The surface that the binder covered on the target, an ABM domain-containing protein, joined a helical stretch to a β-strand near the end of the chain. It offered nonpolar side chains, several arginines and glutamates, and backbone groups free to form hydrogen bonds. The binder was a nanobody (VHH) of 126 residues.

Target sequence: MMAAPAAITVVARWQALPGRTADVLVLAAALRRQSLAEPGCLGYEVFREVDDPATILLLERYRDPVAVEAHRASPHYRELLVERILPLLAQRQVELLRA

Starting nanobody sequence: EVQLVESGGGLVQPGGSLRLSCAASGFTFDDYEDYWVRQAPGKGLEWVATIIGKRGYIYYVDSVKGRFTISRDNAKKSLYLQMNSLRAEDTAVYYCARLPYYDSSSGNPDDGGTYRGQGTLVTVSS

A model of the two together, with the target as the first chain:
């Protein structure tokens, strides 16, 4: 296969622990800002479910699979997502979609 | 059904060592974010160590750097935490957790989100 690497869309669904949604959103805003500074990050949007304030959806776009790996290897991924956000979540799902 | 089962906890003196194991079953993907987290008595969860992705990027919280080693054996479907030079502040229930990285182009069904085991207790006391 000689096709160029395809852009990657990442859809993440987070369920915050009871009473912790606001804390998660503050951290998600910081994570979004640092992720958008990555050369390969094309977009990073964070949404709340209209009827379930504990449910958060993230829509992330990356240039290619290498850009996704760079995001997962970044200091802000470790410092914000792994260290601070994950302990505040009851559940997390991540899907990788190719355009 | 997906499962994570921790083992290897126990009572150990300060300066001692323990090796925690996490047996994973029922997962159908090959790209994961794997974690050890811990909860000290009366405290919230603290992230300890992670292996991210197929390439296996490894990170530790500063308080365990140089003392703990995370590893993963994909053939044995196991995650490990080697804990050396244990201190009283390492006393906690330790959990492994795994997030399968679902790739919709693969055709495999989503096995669910992040899964966490039941935990194994580590007590560091003289």

All structures and binding outcomes described here were predicted by computer, and none was measured. Residues are numbered sequentially along each chain rather than by an antibody scheme.

In the starting model, the nanobody's CDR1, CDR2 and framework Trp47 faced mainly the helices, while CDR3 ran along the strand. Each round added mutations to the parent, meaning the best design up to that point.

Round 1 combined D31G, Y57R and S104T and was computed to be unfavorable. In the parent, binder Asp31 formed a salt bridge with target Arg72, Tyr57 rested on target Ala73, and Ser104 shared a backbone hydrogen bond with target Leu96. Glycine cannot keep that salt bridge, a plausible cost, but the variant could not be placed reliably and its contacts were unknown.

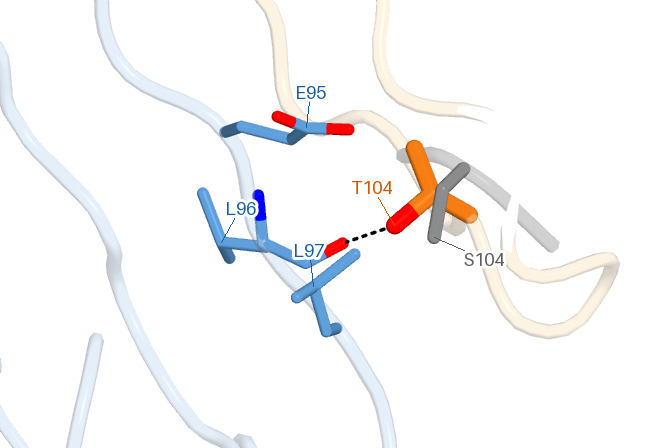
S104T beside target Glu95, Leu96 and Leu97, with the old side chain in gray, the new one in orange and the target's residues in blue. Only one of the repeated predictions is pictured each time, with dashes for its possible hydrogen bonds; the text goes by what most predictions agree on, which may be fewer bonds.

Round 2 tried D31T, Y102T and G112R, a set computed to be strongly unfavorable. It removed the charge paired with target Arg72 and the ring lying on target Glu95, and put a long side chain where glycine had only grazed target Gln93. No dependable binding arrangement emerged, and any of these changes could have been responsible.

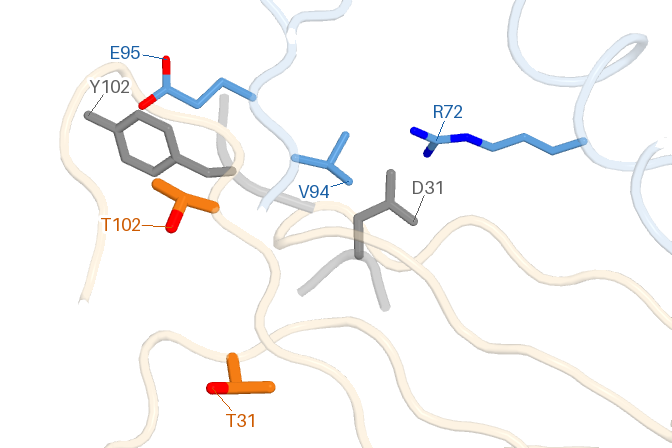
Y102T and D31T with target Arg72, Val94 and Glu95.

In round 3, G53K, Y59E and T114Q were computed to be highly unfavorable, and the pose was uncertain. Binder Tyr59 had lain against target Ala73 and Arg78 and hydrogen-bonded to the alanine's backbone, while binder Thr114 had bonded to the strand at Gln91 and Arg92. Glutamate may have been a poor substitute for the broad ring, and the new lysine may have brought positive charge too near target Arg72.

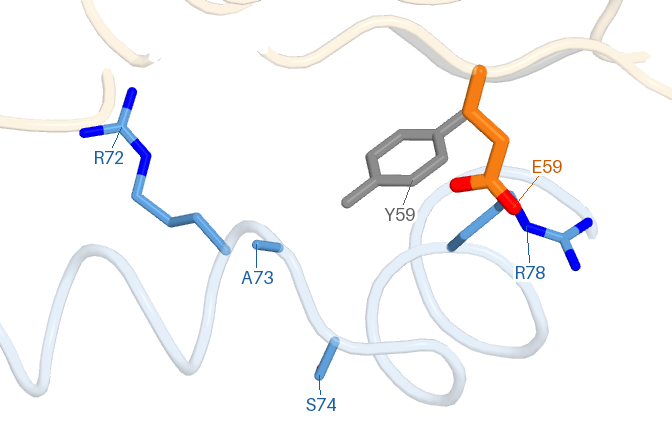
Y59E laid onto the parent's pose, near target Arg72, Ala73, Ser74 and Arg78.

Round 4 paired P109R with T114D and was computed to be about neutral. Binder Pro109 had made no lasting contact, whereas arginine formed a salt bridge with target Glu95 but also approached the like charge of target Arg13. Binder Asp114 kept only the backbone pairing with target Arg92 from among threonine's hydrogen bonds. Gains and losses may have cancelled, and the parent was retained.

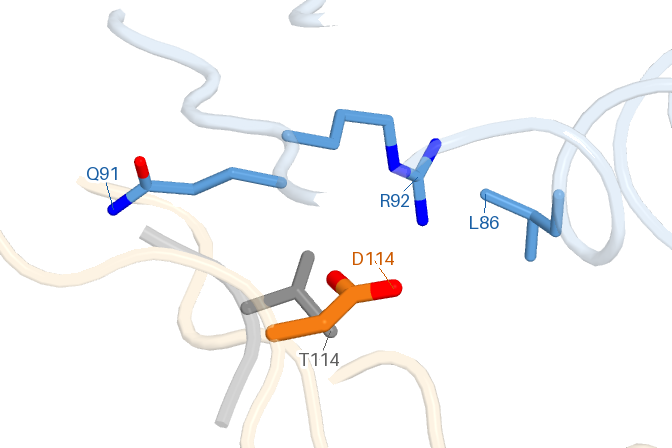
T114D next to target Leu86, Gln91 and Arg92.

For round 5, the mutations were D31E, I52Y and G113S, and the computed effect was unfavorable. Binder Ile52 had fitted against target Arg72 and Tyr77, and binder Gly113 had skimmed the strand from Gln91 to Gln93. Every replacement was larger than the original, so crowding was possible, although there was no trustworthy pose to confirm it.

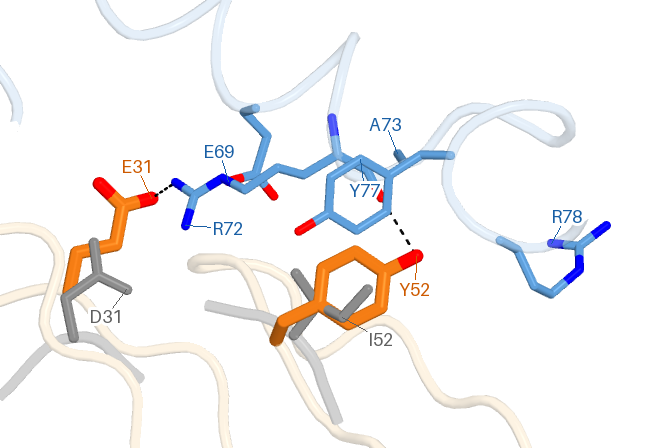
I52Y and D31E among target Glu69, Arg72, Ala73, Tyr77 and Arg78.

Round 6 introduced Y35W and S104L, together computed to be strongly unfavorable. Binder Tyr35 had touched target Leu86, and binder Ser104 had held target Leu96 through the backbone. The larger ring of tryptophan might not have fitted against the helix, but the variant's placement was unresolved and the two effects could not be separated.

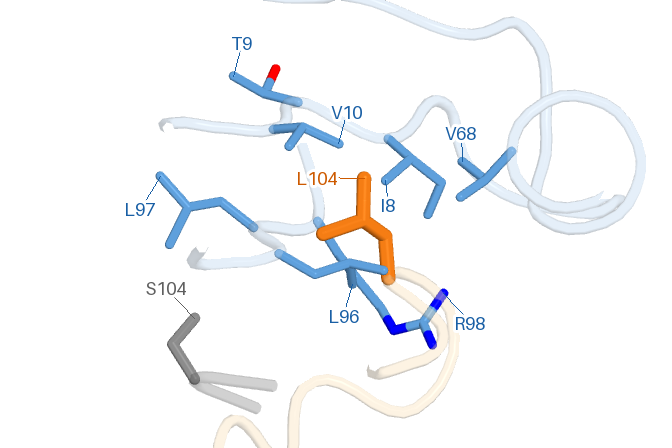
S104L superimposed on the parent's pose, with target residues including Ile8, Leu96 and Arg98.

The round 7 mutations, S104T, S105G and T114D, were computed to be roughly neutral. Binder Thr104 preserved the backbone bond to target Leu96 and added contact with Glu95, while binder Gly105 gave up a glancing touch on target Arg98. Binder Asp114 still paired with the backbone of target Arg92 and now leaned on that residue. Keeping both backbone pairings may explain the tolerance, but nothing was carried forward.

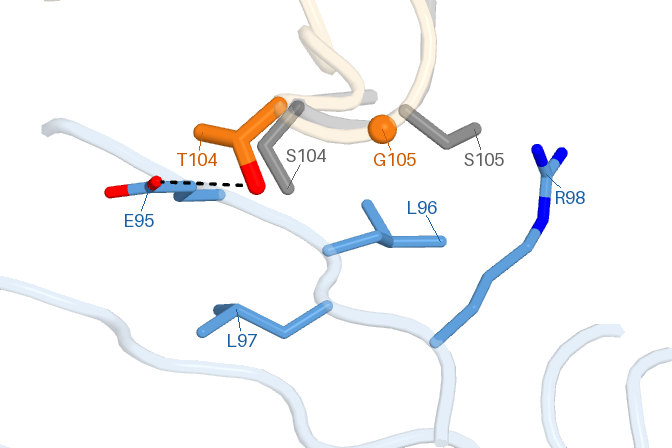
S104T and S105G along target Glu95, Leu96, Leu97 and Arg98.

Round 8 tested D103S with S105I, and the result was computed to be very unfavorable. Serine removed the charge with which binder Asp103 had bridged to target Arg98, and isoleucine added nonpolar bulk near the same arginine. Either might have unsettled this part of CDR3, though no reliable complex was available to inspect.

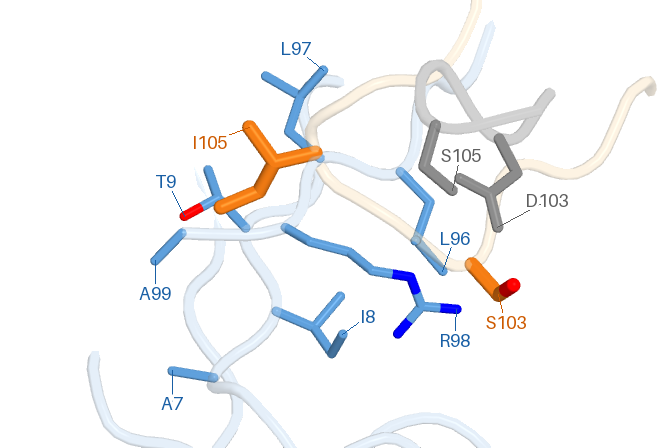
D103S and S105I laid onto the parent's pose, near target Ile8, Leu96, Leu97 and Arg98.

Y57E and P100I, in round 9, were computed to be unfavorable and left the pose in doubt. Binder Tyr57 had covered target Ala73, and a glutamate there might have been repelled by nearby target Glu69. Binder Pro100 had only brushed target Val94, so any effect of replacing it may have come through loop shape.

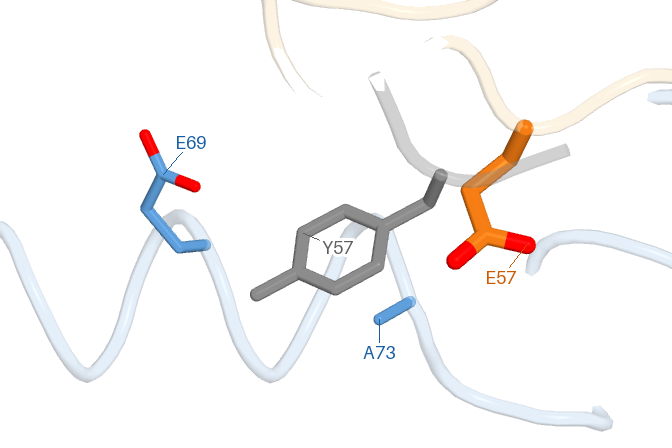
Y57E with target Glu69 and Ala73.

Round 10 brought Y32E and Y101T, with a computed outcome that was unfavorable. Binder Tyr32 had no stable contact, but Tyr101 spanned target Arg72, Val94 and Leu96, linking helix and strand. Threonine is too short to cover the same area, which made it the likelier cause, though the variant could not be positioned with confidence. The starting design was still the parent.

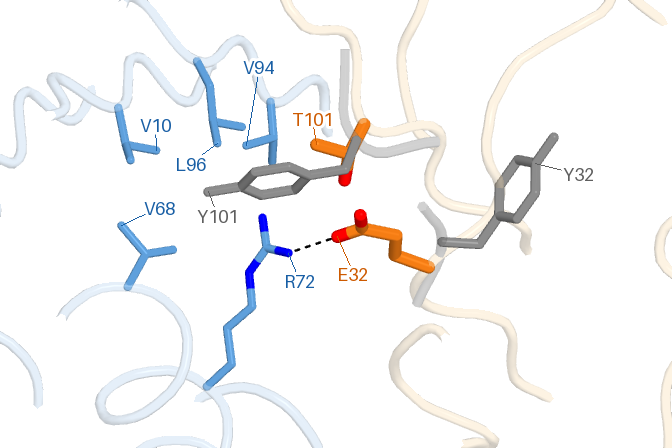
Y101T and Y32E with target Val10, Val68, Arg72, Val94 and Leu96.

Round 11 combined P100D, Y102P and S104L and was computed to be favorable, so this variant became the parent. Binder positions 102 and 104 exchanged their backbone bonds to target Leu96 for packing: Pro102 lay on target Val94, Glu95 and Leu96, and Leu104 on target Ile8, Leu96 and Arg98. Binder Asp100 made no consistent contact. Elsewhere, binder Gly112 gained a backbone bond with target Val94, and the losses included the salt bridge from binder Asp103 to target Arg98.

Leucine suits a patch of aliphatic side chains, and covering that patch may have outweighed the lost polar contacts. S104L had also appeared in the strongly unfavorable round 6, a reminder that a group's result cannot be assigned to each member.

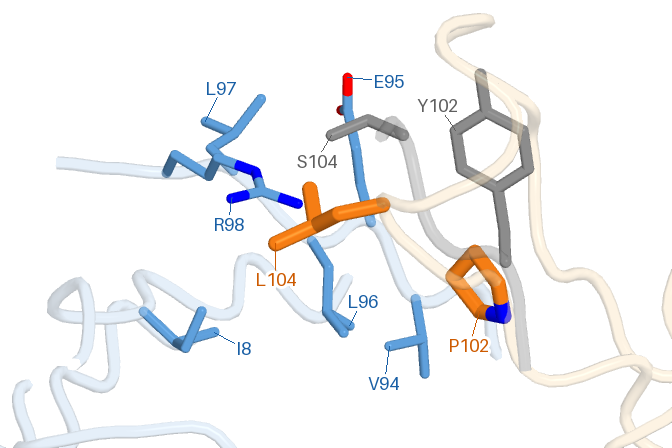
S104L and Y102P against target Ile8 and Val94 through Arg98, with the old binder laid onto the new pose.

In round 12, Y57R and T114D were computed to be favorable, and both were kept. Binder Arg57 rested on target Ala73 as tyrosine had. Binder Asp114 retained the backbone pairing with target Arg92 and added packing and a salt bridge to it, while binder Arg116 bonded to the backbone of target Leu89. Binder Tyr35 and Ile52 lost some contacts. The salt bridge may have helped, since it was absent when T114D appeared in the neutral rounds 4 and 7, but neither mutation was tested alone.

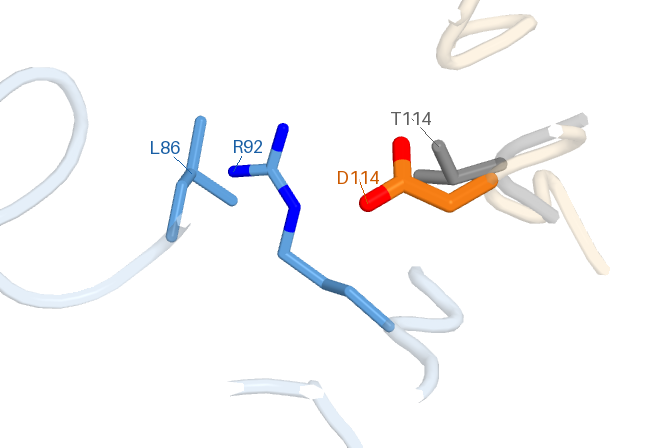
T114D beside target Leu86 and Arg92.

Round 13 applied D110R and D114Y, which were computed to be strongly favorable and passed into the parent. Binder position 110 made only marginal contact before and after. Binder Tyr114 gave up the salt bridge but kept the backbone pairing, and packed against both target Leu86 and Arg92. Binder Tyr35 regained target Val82 and a hydrogen bond to Arg92, and binder Ile52 returned to target Tyr77, although binder Leu99 and Arg116 lost contacts. A ring can cover both a leucine and the long side chain of an arginine, so tyrosine seemed the more likely contributor.

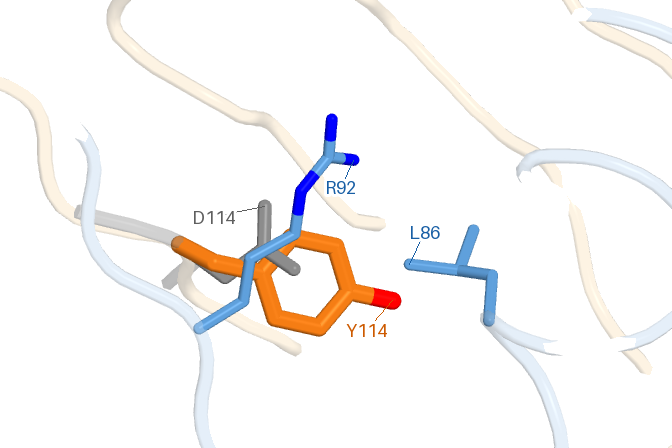
D114Y beside target Leu86 and Arg92.

L99F and P102I followed in round 14 and were computed to be highly unfavorable. Binder Phe99 kept leucine's contact with target Val94 and also reached Arg92. Binder Ile102, which has the backbone NH that proline lacks, hydrogen-bonded to target Val94 and Leu96, and salt bridges appeared elsewhere. However, binder Leu104 came away from target Ile8, Leu96 and Arg98, suggesting that its packing mattered more than the added polar contacts.

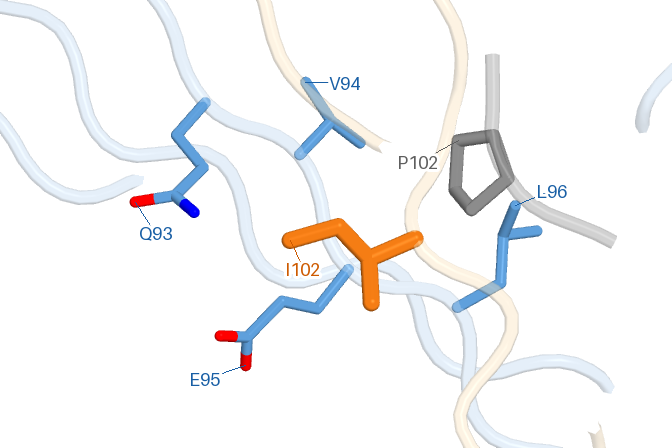
P102I along target Gln93, Val94, Glu95 and Leu96.

Round 15 paired D31E with Y59K, and the computed effect was strongly unfavorable, with no credible pose. Binder Tyr59 had lain on target Arg78, where lysine would set one positive charge beside another. Glutamate kept the charge of binder Asp31, but its extra length might have disturbed the bridge to target Arg72 or brought it closer to target Glu69.

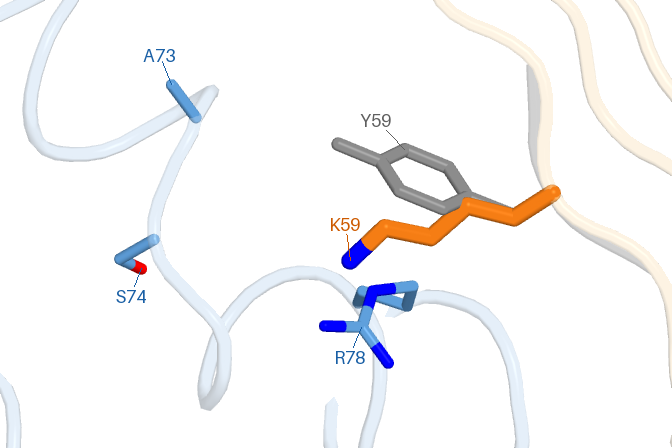
Y59K superimposed on the parent's pose, near target Ala73, Ser74 and Arg78.

In round 16, N108G and Y114T were computed to be unfavorable. Binder position 108 had no persistent contact in either form. Binder Thr114 kept the backbone bond to target Arg92 but lacked tyrosine's packing on Leu86 and Arg92, and binder Ile52 left target Tyr77. This supported a role for the ring, although a more flexible loop from the glycine could not be excluded.

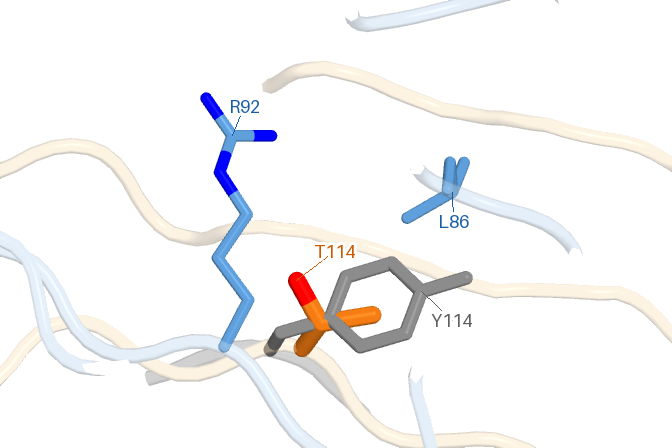
Y114T beside target Leu86 and Arg92.

The best design overall came from round 13 and carried Y57R, P100D, Y102P, S104L, D110R and T114Y relative to the start. Its predicted binding was far more favorable than the starting nanobody's, and its interface was modelled with confidence.

Final nanobody sequence: EVQLVESGGGLVQPGGSLRLSCAASGFTFDDYEDYWVRQAPGKGLEWVATIIGKRGRIYYVDSVKGRFTISRDNAKKSLYLQMNSLRAEDTAVYYCARLDYPDLSSGNPRDGGYYRGQGTLVTVSS

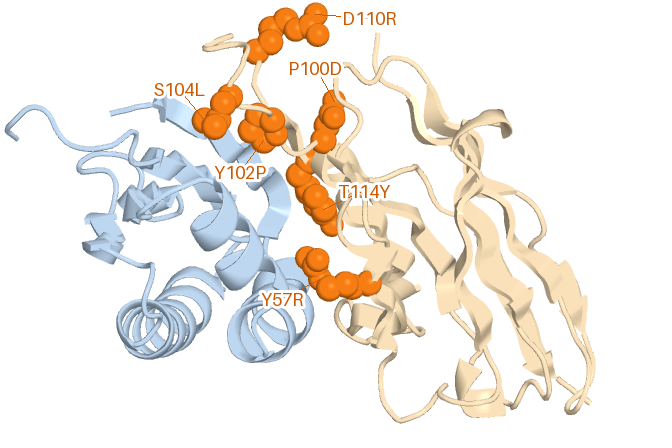
The whole final complex, with the target in pale blue, the binder in pale orange and the side chains that differ from the start as orange spheres.

Taken together, the predictions favored a binder whose CDR3 both paired with the target's strand and covered the nonpolar surface around it. That meant backbone bonds from binder Gly112 and Tyr114 to target Val94 and Arg92, and an aromatic ring at 114 over target Leu86 and Arg92. It also meant binder Tyr101 between helix and strand, with Pro102 accompanying an aliphatic Leu104 on target Ile8 and Leu96.

On the helical side, the favored designs kept acidic binder Asp31 and Glu33 near target Arg72 and Arg92. The binder's aromatic Tyr35, Trp47 and Tyr59 and aliphatic Ile52 covered the target surface from Tyr77 to Leu86.

Because mutations always came in groups, the cautions were inferences. The predictions argued against replacing binder Asp31 or Tyr59, enlarging positions 35 or 52, shrinking Tyr101 or Tyr114, and gaining hydrogen bonds or salt bridges at the expense of the packing around Leu104.